The target is the metalloregulation DNA-binding stress protein from Bacillales.

Target sequence: MNLENVLNQQIADFNVLYTKLHRFHWYVKGPQFFTLHEKFEEFYNETADYIDEYAERLLAIGGSPIATMKQFLQAATLSEDGNEQTSKRVKKW

Starting nanobody, numbered sequentially along the chain: EVQLVESGGGLVQAGGSLRLSCVASGITFSPIGLAWYRQPPGNERDWVATIFIRTTDQADSVKGRFTVSRDNAKNTLYLQMNSLEPEDTATYYCWDINHEIWGQGTLVTVSS

Predicted structure:
């Protein structure tokens, strides 16, 4: 896999992760709710910065960042619904 | 498939130390978000610590005593637990935020 494809796969996976972190932010429950609610927000904000970093790096080497939701889902290795081992999407944390 | 296997649990006296390991396998994307949770007997899982991209954080109850780290070359997440207290007795789980996968857990028992 060449560098452009590697960077675009990372961009795709970060976009999927960004969406997953919003889901965690909205649905987290339990006694640590306020702490974890804040942490997941911090995480998706940091993820957004990373997406931009990777896209700008790809442009700097003459590549073309993918930039549509369809492209992200096609290139991503992450599942958007977390079914790799999961039993339920919403968990108390 | 991605799998997480915890190890390093055991029986330890109060004031003692343990280092837990969580080894990830089944590589499709390097994990960038990993967490430790613990489930005390008869209770719900509590968040303990997270390493996300470049930052680490710990729950207030373990700050100053527990340190999370990772070795990316070994696909391993660590939890260094110092100054252990009986209240730290729990099954400790690692969680891969990216893949939403849990390990099977490792039991830590802290005797007084």
């Amino acid at each position: 896999m060449n560098l452009e494809n590697v960077l675009n796969q990372q961009i795709a996976d970060f976009n999927v992760l960004y969406t997953k972190l919003h889901r965690f932010h909205w649905y987290v429950k339990g006694p640590q709710f306020f702490t974890l609610h804040e942490k997941f927000e911090e995480f998706y904000n940091e993820t957004a910065d990373y997406i931009d970093e990777y896209a700008e790096r790809l442009l700097a080497i003459g590549g073309s960042p993918i930039a549509t939701m369809k492209q992200f889902l096609q290139a991503a290795t992450l599942s958007e619904d977390g079914n790799e081992q999961t039993s339920k999407r919403v968990k108390k944390w | 498939e991605v799998q997480l296997v915890e190890s390093g649990g055991g029986l330890v006296q109060a004031g003692g130390s343990l280092r837990l390991s969580c080894v990830a396998s089944g590589i499709t994307f390097s994990p960038i978000g990993l967490a430790w949770y613990r489930q005390p007997p008869g209770n719900e899982r509590d968040w303990v610590a997270t390493i996300f991209i470049r930052t680490t954080d710990q729950a207030d109850s373990v700050k100053g005593r527990f340190t999370v780290s990772r070795d990316n070359a070994k696909n391993t997440l660590y939890l260094q637990m110092n100054s252990l207290e009986p209240e730290d007795t729990a099954t400790y789980y690692c969680w891969d935020i990216n893949h939403e996968i849990w390990g099977q857990g490792t039991l830590v028992t802290v005797s007084s």

All structures and binding changes here are computational predictions, and none has been confirmed by measurement.

In terms of binding the target, E to Q at position 100 of the binder is predicted to be on par with the parent, the best design so far. This CDR3 glutamate forms salt bridges with the target's K20 and R23 and packs against K20, F24 and G82. Neutral glutamine keeps only F24, but the binder shifts and rearranges other contacts, which may compensate. The glutamate stays.

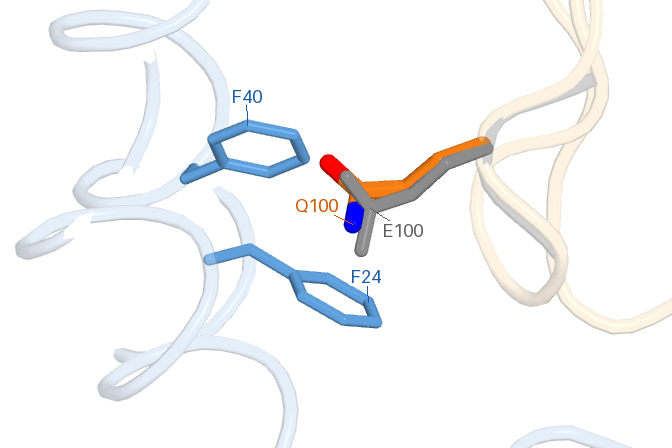
E to Q at position 100 near the target's F24 and F40, with the old binder laid onto the new pose, the old side chain gray, the new one orange and target residues blue. These views use one predicted model apiece and draw its polar contacts as dashes; the text follows the consensus of the predictions, so the two can differ.

As a result of F to W at position 52, in CDR2, predicted affinity is neither gained nor lost. Both rings pack against the target's L17, L21, F43 and E46. Tryptophan adds a hydrogen bond to the backbone of F43, to no evident benefit, and is not kept.

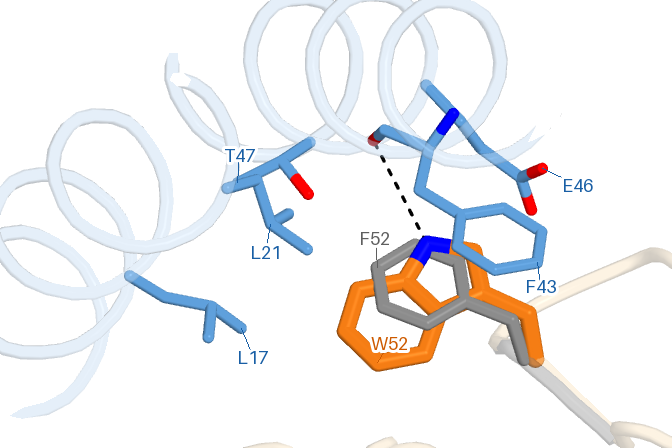
F to W at position 52, with the target's L17, L21, F43, E46 and T47.

If T to S is made at position 50, also in CDR2, binding is expected to be comparable. Threonine rests against the target's F43, whereas serine, a methyl group smaller, only grazes it. That contact seems to matter little, and the parent is unchanged.

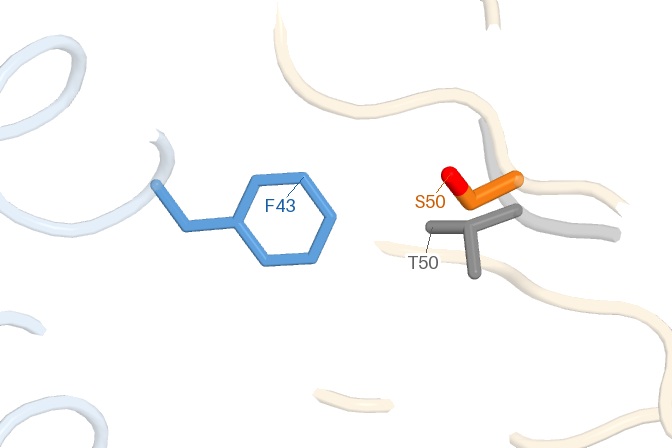
T to S at position 50, beside the target's F43.

With F to L at position 52, the binder is predicted to underperform the parent. Leucine holds on to the target's F43 and E46 but no longer reaches L17 or L21. The pose also shifts, so the cost may extend beyond this one side chain. Phenylalanine stays.

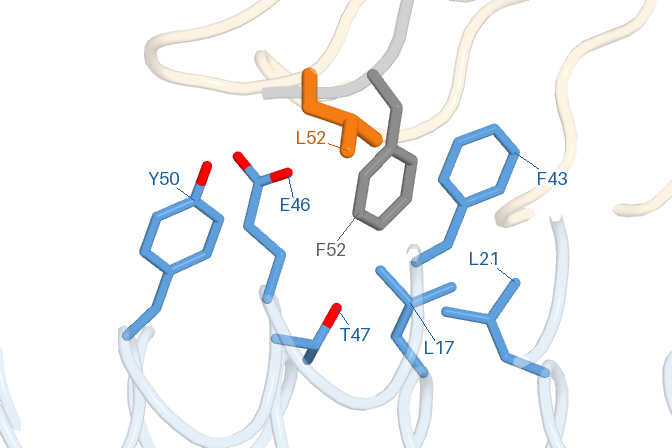
F to L at position 52, with the target's L17, L21, F43, E46, T47 and Y50.

Together, F to G at position 29 and D to S at position 57 make the binder superior to the parent in predicted binding. Position 29, in CDR1, has no stable contact with the target either way. In CDR2, serine still packs against the target's K39 but gives up aspartate's salt bridge to it. The contacts do not explain the gain, and neither mutation can be credited alone. This variant becomes the parent.

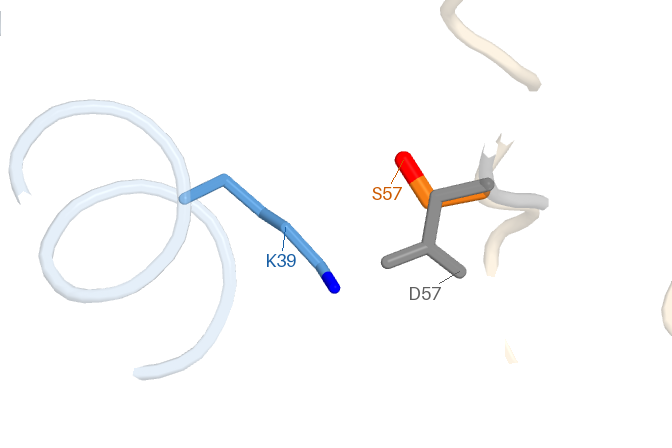
D to S at position 57, beside the target's K39.

As a result of I to V at position 53 and N to L at position 98, computed affinity hardly changes. In CDR2, the shorter valine keeps the target's Y50 but loses E46. In CDR3, leucine does what asparagine did, packing on the target's L17 and L78 and hydrogen bonding to K20 through the backbone. The mutations could be individually neutral or could cancel out, and neither is carried forward.

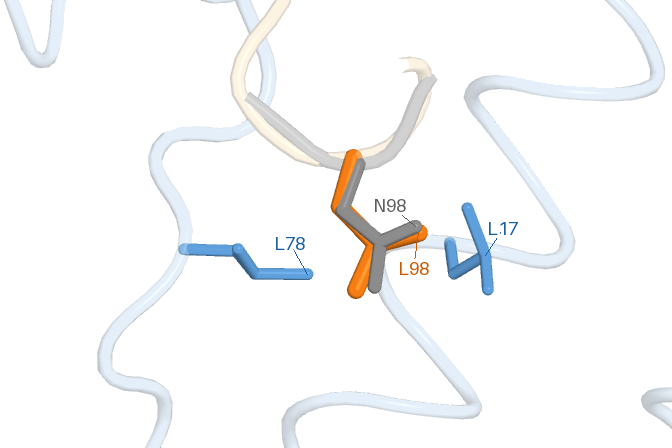
N to L at position 98, with the target's L17 and L78.

If F to W at position 52 is made in this newer parent, binding is predicted to be poorer. Both rings touch the target's L17, L21 and F43, but the earlier extra hydrogen bond is absent and the binder's E100 stops packing on K20. A mutation tolerated in one background can apparently be costly in another, and it is dropped.

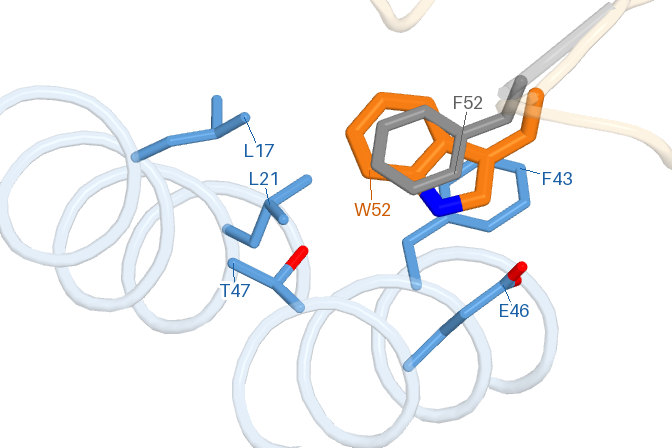
F to W at position 52, among the target's L17, L21, F43, E46 and T47.

Carrying F to H at position 52 and N to L at position 98, the binder is expected to fall behind the parent. Histidine loses the target's L21, while gaining E46 and hydrogen bonds to T47 and the backbone of F43. Leucine trades the target's L78 for D13. The new polar bonds may not repay the lost hydrophobic packing, though the two effects cannot be separated. Both mutations are discarded.

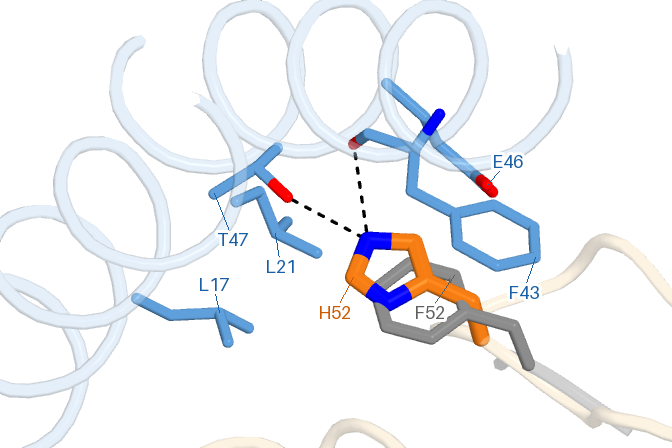
F to H at position 52, with the target's L17, L21, F43, E46 and T47.

In terms of predicted binding, F to W at position 52 plus W to M at position 95 leaves the binder inferior to the parent. The new tryptophan hydrogen bonds to the target's E46 but loses L17. In CDR3, the original W95 lies against the target's F24, F40 and W93, of which methionine keeps only W93. Losing that aromatic packing plausibly hurts, but the mutation at 52 is already unfavorable alone. The parent stands.

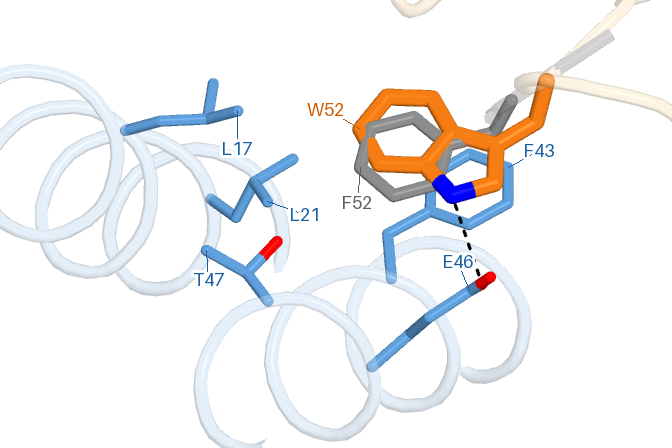
F to W at position 52 in the double variant, with the target's L17, L21, F43, E46 and T47.

As a result of I to M at position 97, in CDR3, predicted affinity is gained. Isoleucine touches only the target's F24, while methionine reaches L21, F24 and F43. Its longer, unbranched side chain probably fills this hydrophobic patch more completely. This variant is the new parent.

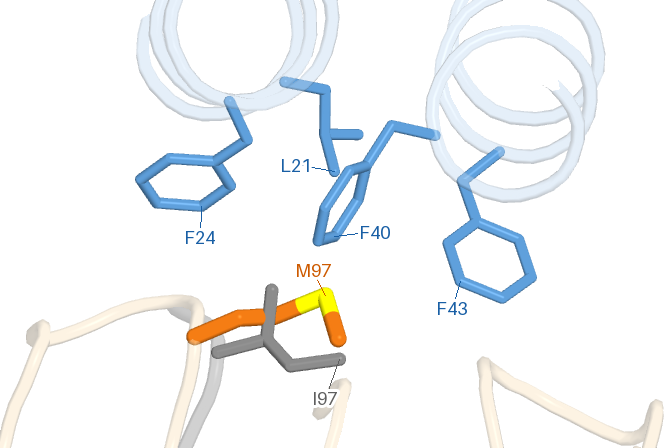
I to M at position 97, with the target's L21, F24, F40 and F43.

If S to N at position 30 is combined with M to E at position 97, binding is expected to be poorer. Position 30, in CDR1, forms no lasting contact before or after. Glutamate keeps only the target's F43, and the binder's W95 loses the target's F40. A charge in a greasy patch is the likelier culprit, although it is not tested alone. Neither mutation is kept.

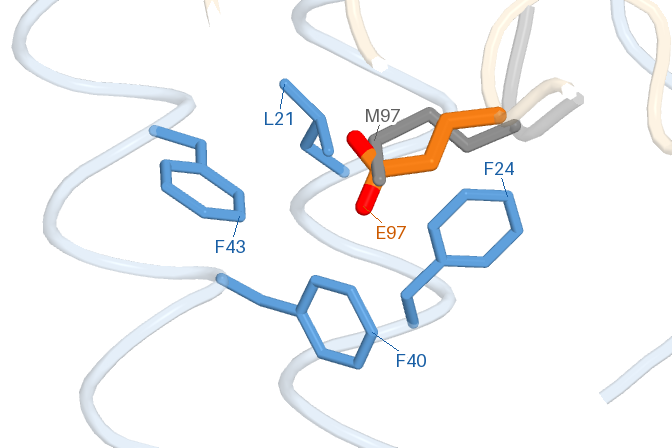
M to E at position 97, with the target's L21, F24, F40 and F43.

With N to D at position 98 and E to K at position 100, the binder is predicted to underperform the parent by a wide margin. No reliable pose emerges, so the new contacts are unknown. In the parent's arrangement, lysine would face the target's positive K20 and R23, and aspartate would sit against its nonpolar L17 and L78. Either mismatch could contribute, and the variant is set aside.

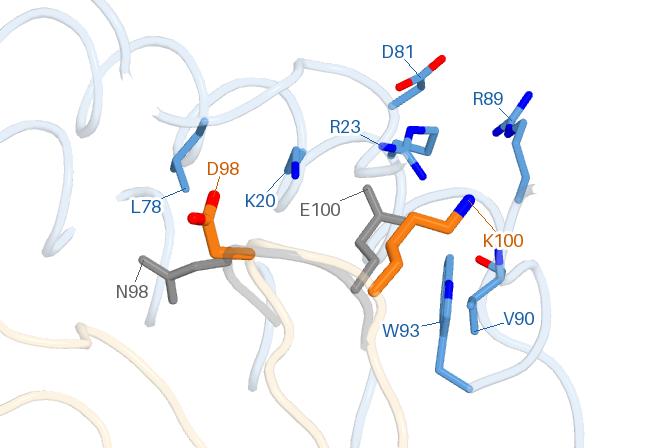
N to D at 98 and E to K at 100, laid onto the parent's pose, with the target's K20, R23, L78, D81, R89, V90 and W93.

For binding the target, M to H at position 97 is predicted to make the binder inferior to the parent. Histidine touches the target's F24 and F40 but gives up L21 and F43, and the binder's W95 again loses F40. A rigid, polar ring seems to fit this patch less well than flexible methionine, which stays.

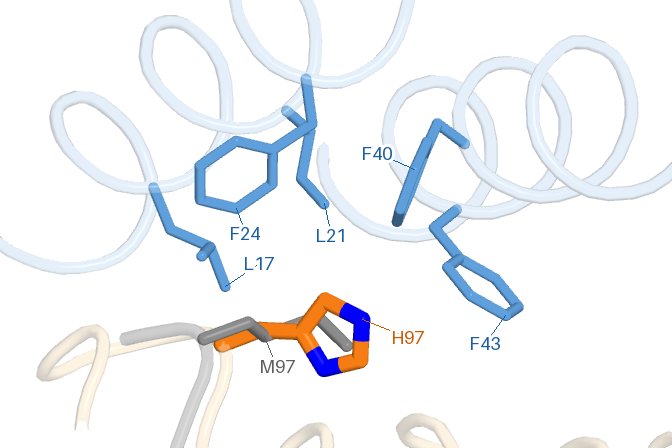
M to H at position 97, with the target's L17, L21, F24, F40 and F43.

Following P to Y at position 31, in CDR1, modelled affinity neither rises nor falls. Neither residue engages the target consistently, so the added ring has little to offer. Proline is retained.

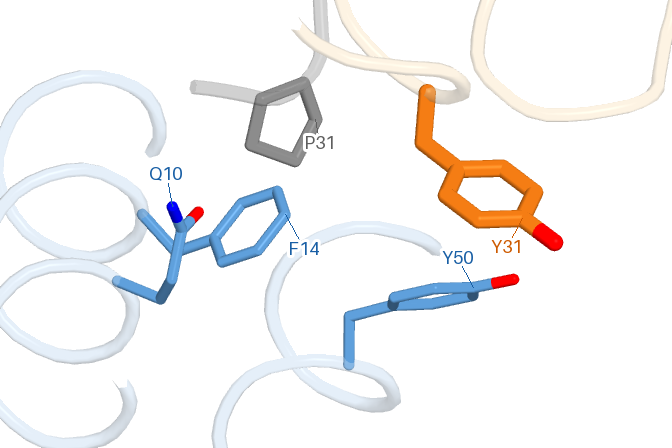
P to Y at position 31, with the target's Q10, F14 and Y50.

If F to S is made at position 52, binding is predicted to be comparable. Serine loses the target's L17 and L21, keeps F43 and hydrogen bonds to E46, while the binder's R54 gains contacts with E46 and Y50. These may compensate, as may M97 now covering L21. A ring is apparently not essential in this parent, though phenylalanine stays.

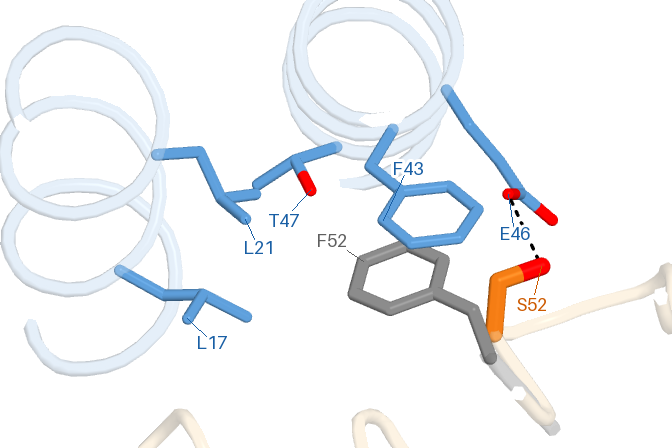
F to S at position 52, with the target's L17, L21, F43, E46 and T47.

With F to Y at position 52, the binder is expected to track the parent closely. Tyrosine preserves the packing on the target's L17, L21 and F43, and exchanges the E46 contact for a hydrogen bond to T47. The trade looks even, and the parent is unchanged.

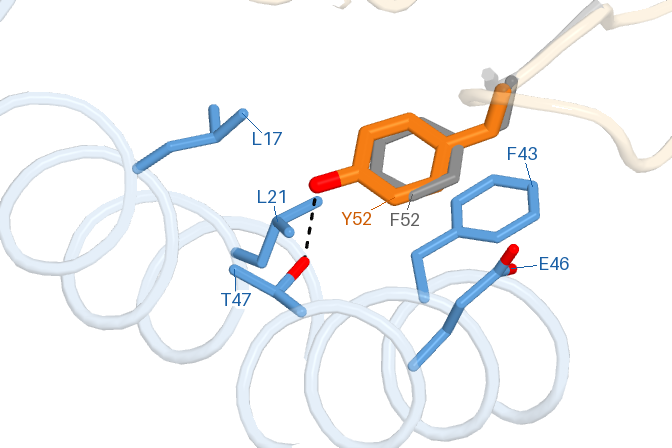
F to Y at position 52, with the target's L17, L21, F43, E46 and T47.

In terms of predicted binding, N to L at position 98 on its own makes the binder superior to the parent. The partners remain the target's L17 and L78, and the hydrogen bond to K20 survives because it uses the backbone. Leucine probably suits two leucine neighbors better than a polar amide does. Its earlier companions, or the absence of M97, may have hidden this benefit. The variant becomes the parent.

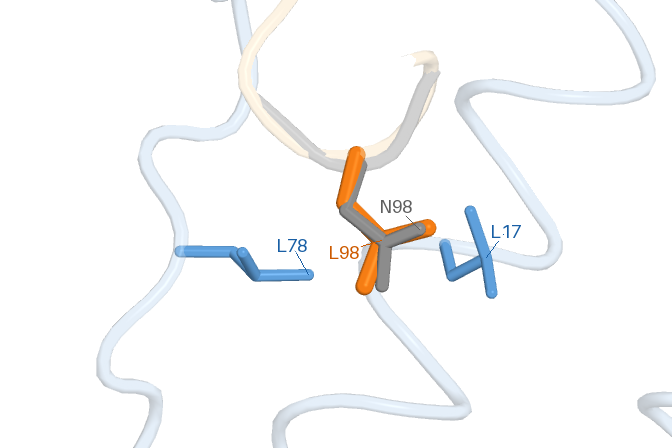
N to L at position 98 as a single mutation, with the target's L17 and L78.

As a result of I to L at position 32, in CDR1, computed affinity stays about level. The two isomers both pack on the target's F14, which seems indifferent to where the side chain branches. Isoleucine remains.

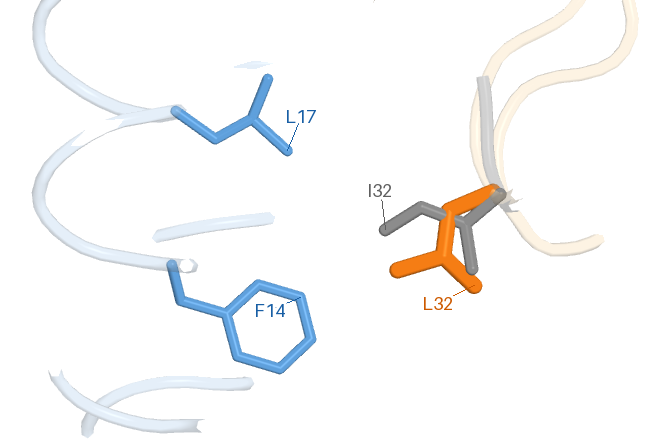
I to L at position 32, with the target's F14 and L17.

The best design overall carries F to G at 29, D to S at 57, I to M at 97 and N to L at 98. It is predicted to bind far better than the starting nanobody, with a confidently modelled interface.

Final sequence: EVQLVESGGGLVQAGGSLRLSCVASGITGSPIGLAWYRQPPGNERDWVATIFIRTTSQADSVKGRFTVSRDNAKNTLYLQMNSLEPEDTATYYCWDMLHEIWGQGTLVTVSS

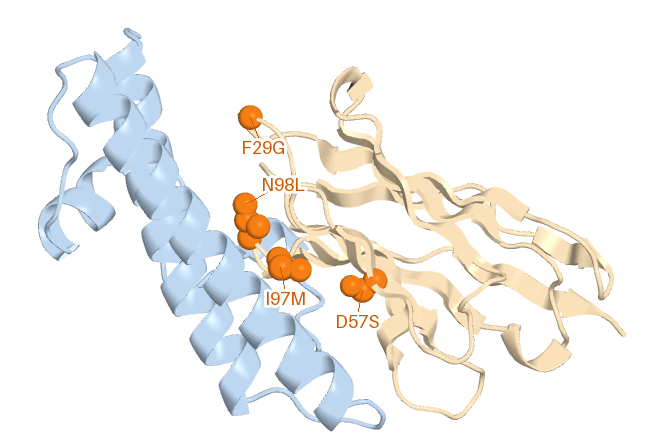
The final complex, with the target pale blue, the binder pale orange and the side chains that differ from the start as orange spheres.

Against this target, the predictions favor hydrophobic coverage of the helical surface formed by L17, L21, F24, F40 and F43, much of it supplied by CDR3. The clearest preferences are a long, flexible, nonpolar methionine at binder position 97 and leucine at 98, against the target's L17 and L78. Tryptophan at 95 looks worth keeping, though it is never mutated alone. Glutamate at 100 complements the target's K20 and R23, but glutamine is tolerated in the starting design.

In CDR2, nothing tried at position 52 beats phenylalanine: tyrosine and serine match it, leucine is predicted to weaken binding, and tryptophan is neutral at best. Serine at 57 is favored together with glycine at 29, so a salt bridge to the target's K39 appears dispensable. Position 32 accepts isoleucine or leucine against the target's F14. The framework's W47 packs on the target's T35 and L36 in both the starting and final designs, but is untested.

The predictions argue against polar or charged residues at 97, against pairing aspartate at 98 with lysine at 100, and against counting on extra hydrogen bonds at 52 to improve binding.